# Designing a minibinder against a bacterial Clp protease adapter

Our target was the bacterial ATP-dependent Clp protease adapter protein, which delivers substrates for degradation.

Its sequence: MLYFDRNKNFDLLSKAIIDKELKDLFQTEKSKKYAVILHNDRFNSVEYVTKVIKDVFNYSMSKSIWLMLKAHFTGKSTLWIGSQKKAEEKKNKMISYGPDPGMVHRGAQPLQVTVEQCE

Our starting binder, a three-helix miniprotein: SPEEEERQAEEAARSMRFLIRLFRRAVELAGGDPEDEEVEEVMRPYYRAFVKRFLPASVDVEYAVDAIFRLFKSLSRQ

Modelled complex:
Amino acid sequence: MLYFDRNKNFDLLSKAIIDKELKDLFQTEKSKKYAVILHNDRFNSVEYVTKVIKDVFNYSMSKSIWLMLKAHFTGKSTLWIGSQKKAEEKKNKMISYGPDPGMVHRGAQPLQVTVEQCE
Amino acid sequence: SPEEEERQAEEAARSMRFLIRLFRRAVELAGGDPEDEEVEEVMRPYYRAFVKRFLPASVDVEYAVDAIFRLFKSLSRQ
Repeated sequence: MLYFDRNKNFDLLSKAIIDKELKDLFQTEKSKKYAVILHNDRFNSVEYVTKVIKDVFNYSMSKSIWLMLKAHFTGKSTLWIGSQKKAEEKKNKMISYGPDPGMVHRGAQPLQVTVEQCE
Repeated sequence: SPEEEERQAEEAARSMRFLIRLFRRAVELAGGDPEDEEVEEVMRPYYRAFVKRFLPASVDVEYAVDAIFRLFKSLSRQ
């Protein structure tokens, strides 16, 4: 028989409501954002910092320069926003570049990078 | 807000791209010499305008302009 009884129609309605609720929950989790933040330091050269940003994030030279300038002159710069896993990967990659080789003898350390939740 | 920060970053990146193109053109007009005094003189007002628009008022404008000078000259070595 092709017809639903009334109970099957209520079951279908309940399933649709639950499915919408699950989709909303997935969208909420996907909307959680984490920022990769570069903090200013006085030893790594502006050229080195710019190149690390450009290499890790595949940004244009102009964007990489701006992000470096913001950290240099304002104290910090948000380099990237997205999932926590990817933000941690980008932070770790930046730190893995180590200190500016030309400045190590003057106290340069690896870039100061953090991952912080936006919301 | 994250939306405001992203919007500023996009505008700043577009403005920086314009500065890079203008610098390259100025170098061409100076016979390909990025160290030419006229390149710096021509570019300084543009660097100053960028600093005043995008960096906080507390920033030493001439110090930031000088940092951009050094950075753009280093870019020309590549």

The site centred on a target helix running through S62, I65, W66, L69 and F73, flanked by the helical residues V46 and E47 and the strand residues T78 and I81. Every structure and binding change you will hear about was computed, and none was measured.

## Around the target's central helix

We began with A12L and P56V. Binder A12, in the first helix, lay against target W66, and the loop residue P56 against target T74. This variant was predicted to engage the target less strongly than the starting design. It could not be placed reliably; perhaps leucine crowded W66, or the loop needed proline's rigidity.

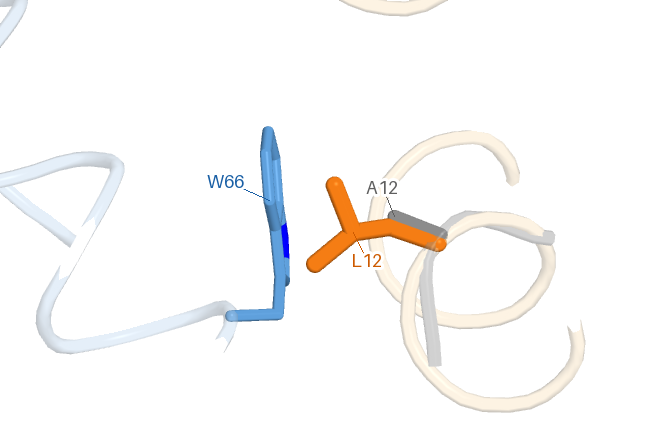
A12L beside target W66, with the variant laid onto the earlier design's pose, the old side chain gray, the new one orange and the target blue. In every panel, a dashed line is a polar contact in that particular model; some don't hold up in repeat predictions, and the text doesn't count them.

Next came A13G and A67F. Binder A13 touched target K63 and made a backbone hydrogen bond to S62, while A67, in the third helix, touched F73. Predicted affinity was far higher, making this the running best. G13 kept the hydrogen bond, and F67 reached target V46, L69, H72 and F73. Binder Q8 also gained a hydrogen bond to target K70. The ring plausibly filled a hydrophobic hollow, although the substitutions were not tested separately.

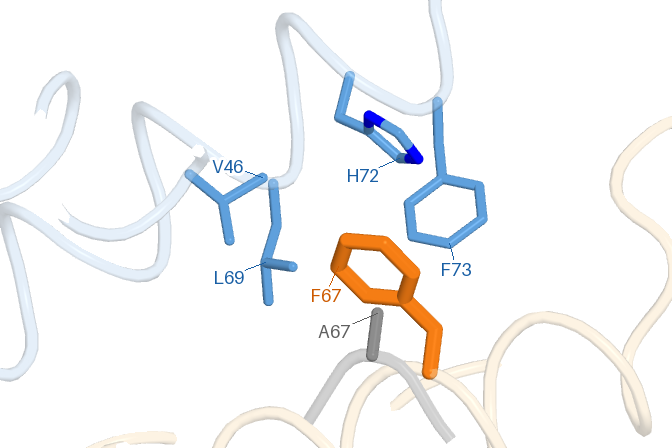
A67F among target V46, L69, H72 and F73.

G13P and V59E changed that glycine and a binder loop valine touching target F73. The thing to know about this pair is that it greatly weakened the predicted interaction. P13 kept the bond to S62 and met target K63 and W66, but E59 lost F73. Proline may have strained the helix, and glutamate is a poor partner for an aromatic face.

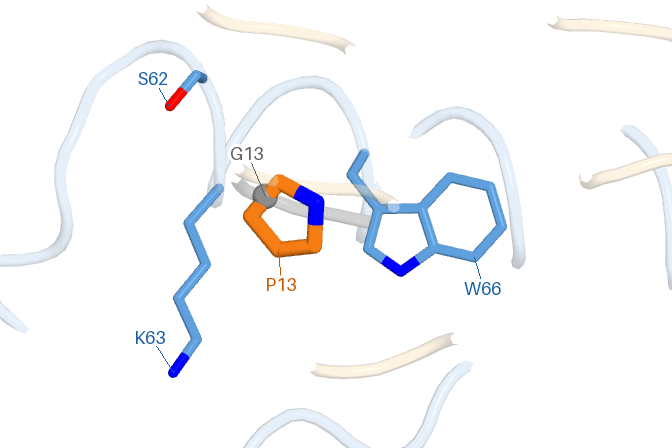
G13P beside target S62, K63 and W66.

F67P replaced the binder's new ring, alongside S76A, which had no stable target contact. The variant was predicted to engage the target far less strongly than the running best. P67 retained only F73, so lost packing and a disturbed helix were both likely costs.

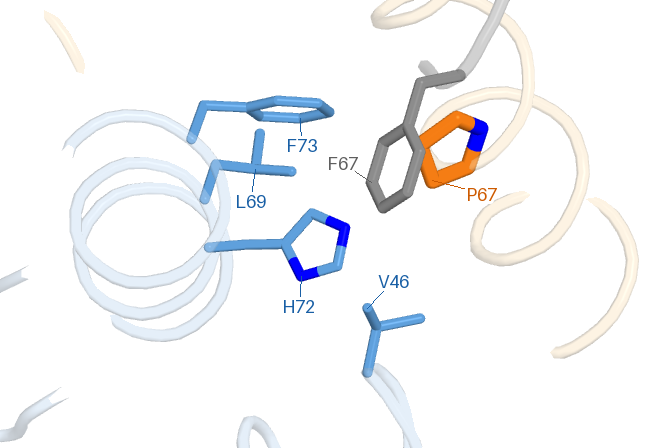
F67P with target V46, L69, H72 and F73.

We then tried F50Y, Y63F and A64W. Binder F50, in the second helix, rested against target W66, and the other two against F73. Predicted affinity was far lower, with no dependable placement. Tryptophan may have been too large for an alanine's space, but moving hydroxyl groups could also have mattered.

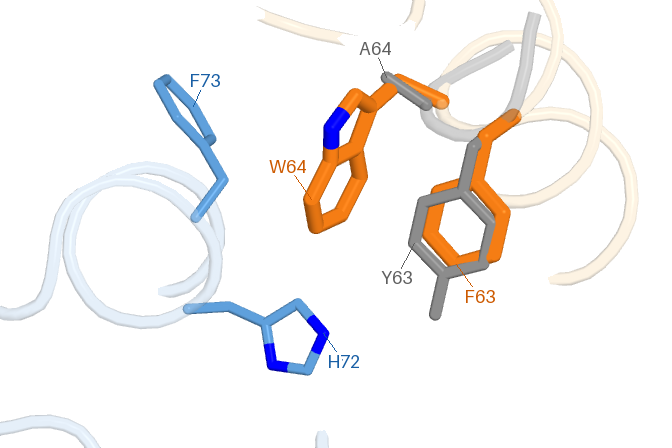
A64W and Y63F near target H72 and F73.

## The E47 flank and the W66–F73 face

In E28A and L75F, binder E28 had no lasting target contact, and L75, near the end of the third helix, only grazed target E47 and I65. The point here is that the pair strengthened the predicted interaction, and both substitutions were carried forward. A28 remained uninvolved, while F75 settled against target E47, T50, M61 and I65. The larger side chain probably bridged a gap that leucine left open.

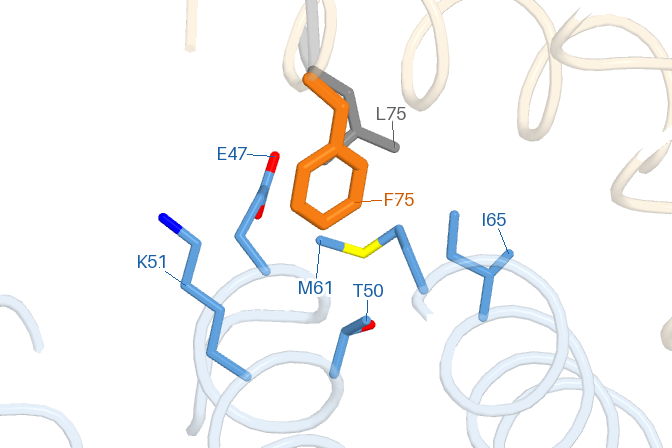
L75F among target E47, T50, K51, M61 and I65.

A9P, F54M and A64L followed. Binder A9 brushed target W66 and L67, F54 lay against W66, and A64 against F73. This variant was expected to engage the target far less strongly than the running best. Its position was uncertain, and a helical proline, a lost ring and added bulk were all suspects.

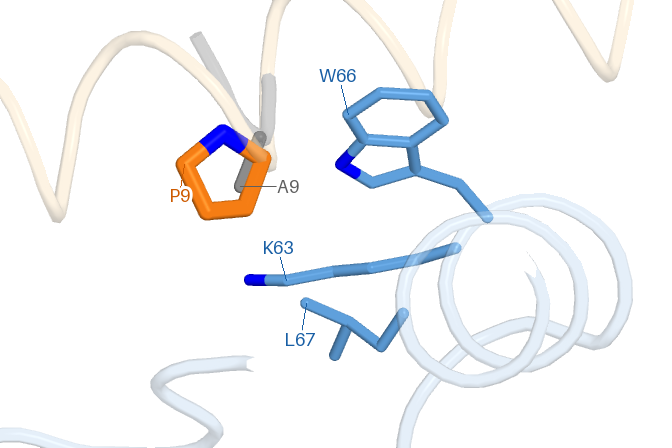
A9P near target K63, W66 and L67.

A64M and I68A altered third-helix residues touching target F73 and L69, respectively. Predicted affinity was far lower, and again no trustworthy arrangement emerged. Methionine may have crowded F73, while alanine may have left L69 uncovered.

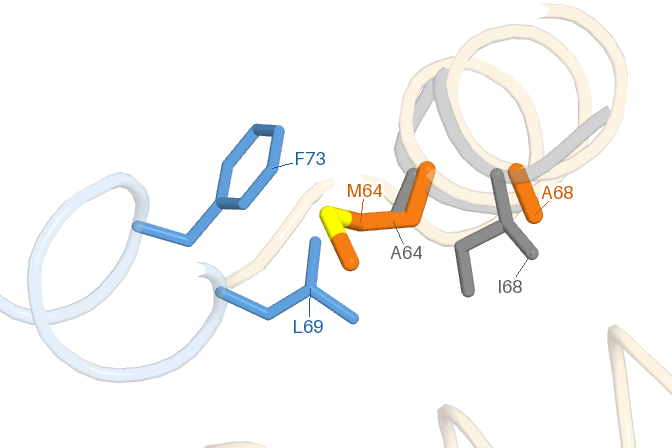
A64M and I68A beside target L69 and F73.

## The rim and the neighbours of W66

R17A, E41R and V65A changed one binder residue that skimmed target S62 and two without steady target contacts. What matters about this trio is that it strengthened the predicted interaction and became the running best. A17 still skimmed S62, and elsewhere binder L71 gained contact with target I65. The contacts did not clearly explain the gain.

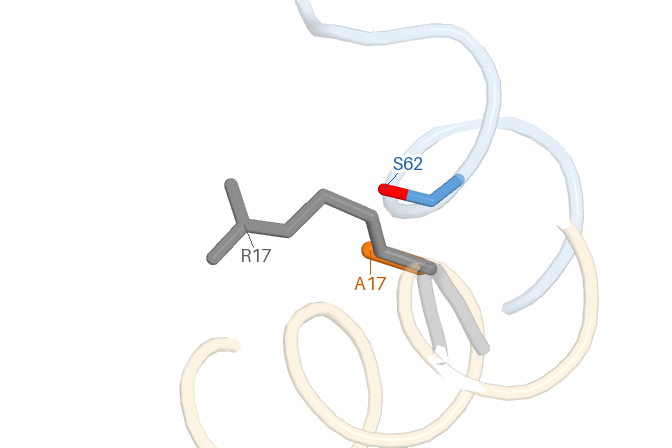
R17A near target S62.

Then came E5Q and F50M. Binder E5 hydrogen-bonded to target T78, and F50 touched W66. The variant was predicted to engage the target far less strongly than the running best. Both contacts survived, but binder L71 lost target I65 and M68. Flexible methionine may have supported the interface less well than a ring, though the lost charge could have contributed.

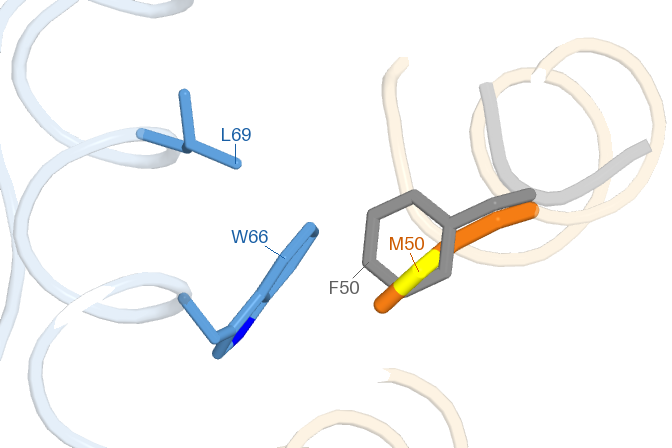
F50M beside target W66 and L69.

With D33N and F72L, we changed a binder loop residue lacking stable target contact and a third-helix ring that grazed target I65. Predicted affinity was higher, and both were kept. L72 still only grazed I65, while binder Q8 gained contact with target W66. Any benefit was probably indirect.

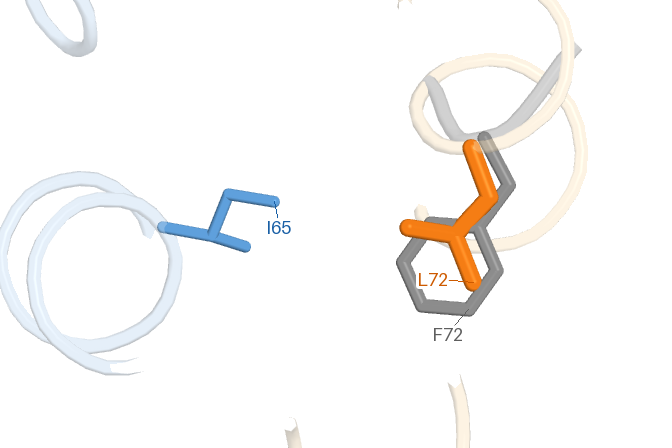
F72L near target I65.

L55E and Q78F involved binder L55, which spanned target W66 and F73, and the terminal Q78, hydrogen-bonded to target K51. The thing to know is that they greatly weakened the predicted interaction. E55 lost F73, F78 lost K51, and binder Q8 let go of W66 and K70. Putting charge on an aromatic patch and removing a polar partner from lysine could each have hurt.

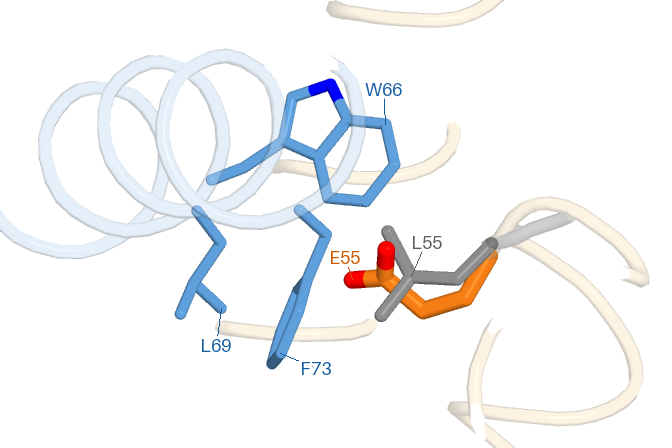
L55E with target W66, L69 and F73.

I20N and P56L replaced binder residues resting against target S62 and T74, respectively. This variant was expected to engage the target far less strongly than the running best. Neither newcomer held its contact, and binder G13 lost its bond to S62. Asparagine probably packed less well than isoleucine, and the loop may again have missed its proline.

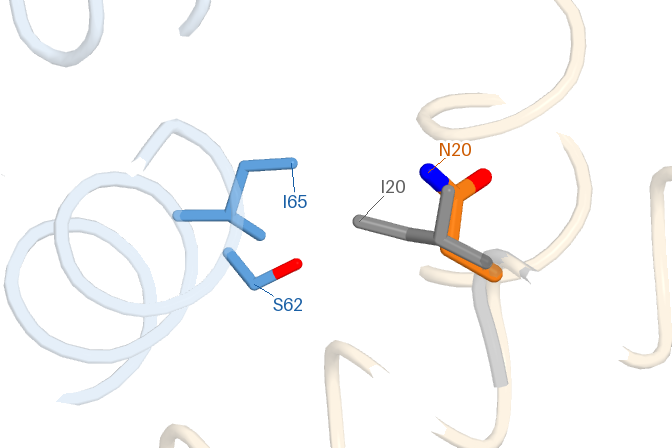
I20N near target S62 and I65.

## The strand edge and the aromatic contacts

In E5R, E6Y and A64K, the original binder residues met target T78, I81 and F73, respectively. Predicted affinity was far lower. Y6 spread across target T78, L79, W80 and I81, and K64 still touched F73, but R5 lost its hydrogen bond and sat near target K70 and K76. Repulsion between positive charges may have outweighed the extra packing, as might bulk at position 64.

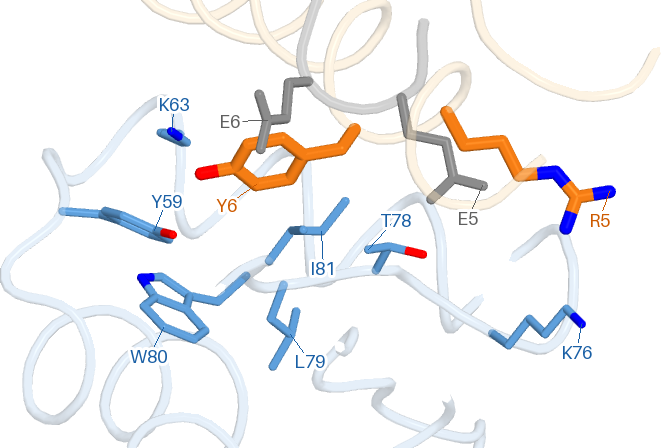
E6Y and E5R near target K76, T78, L79, W80 and I81.

E5N and F67Y revisited the binder's hydrogen bond to target T78 and its ring among V46, L69, H72 and F73. The point here is that they weakened the predicted interaction. N5 touched T78 without the bond, and Y67 lost V46. Asparagine was perhaps too short, and the hydroxyl perhaps too polar for that hollow.

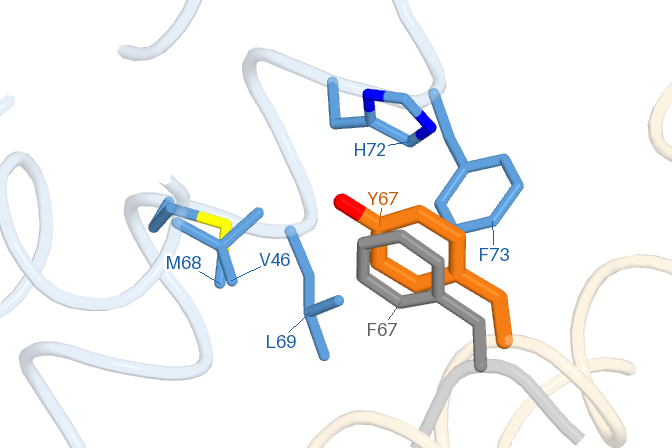
F67Y among target V46, M68, L69, H72 and F73.

L55V and I68L reshaped the binder residues touching target W66 and F73, and L69, respectively. The variant was predicted to engage the target less strongly than the running best. L68 kept L69, but V55 lost W66, and binder F67 slipped from V46. Valine was probably too short to span both rings.

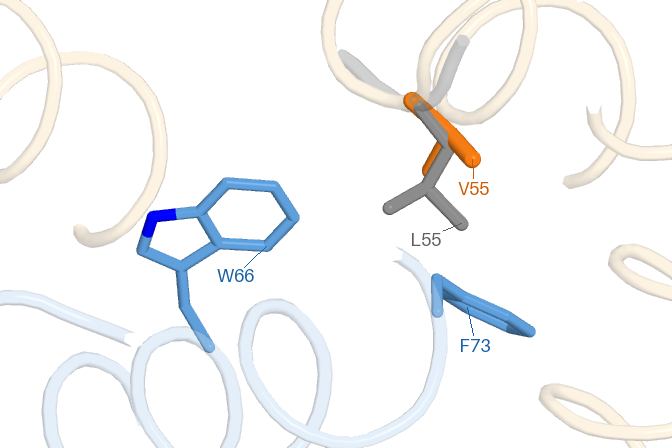
L55V beside target W66 and F73.

## The whole interface

The best design overall carried A13G, R17A, E28A, D33N, E41R, V65A, A67F, F72L and L75F. It had a confidently modelled interface and far stronger predicted binding than the start.

Its sequence: SPEEEERQAEEAGRSMAFLIRLFRRAVALAGGNPEDEEVERVMRPYYRAFVKRFLPASVDVEYAADFIFRLLKSFSRQ

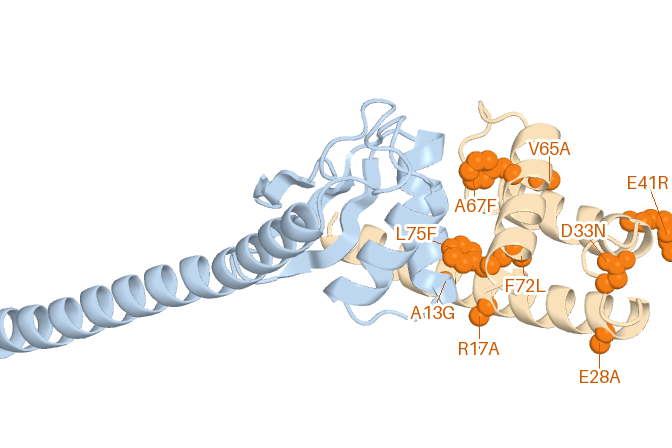
The final complex, with the target pale blue, the binder pale orange and side chains that differ from the start as orange spheres.

So what did this target want? The predictions favored hydrophobic cover for its central helix: binder F50 and F54 against W66, L55 spanning W66 and F73, and I68 against L69. They favored phenylalanine at binder position 67, reaching from V46 to F73, and at 75, beside M61 and I65. Small residues suited positions 12, 13 and 64, with isoleucine at 20 and proline at 56. Around the edge, binder E5, Q8 and Q78 supplied hydrogen bonds to target T78, K70 and K51.

Because substitutions always came in groups, each preference remains an inference. With that caution, the predictions favored avoiding new prolines within helices, bulk at position 64, charged side chains against F73, and positive charge near the target's K70 and K76.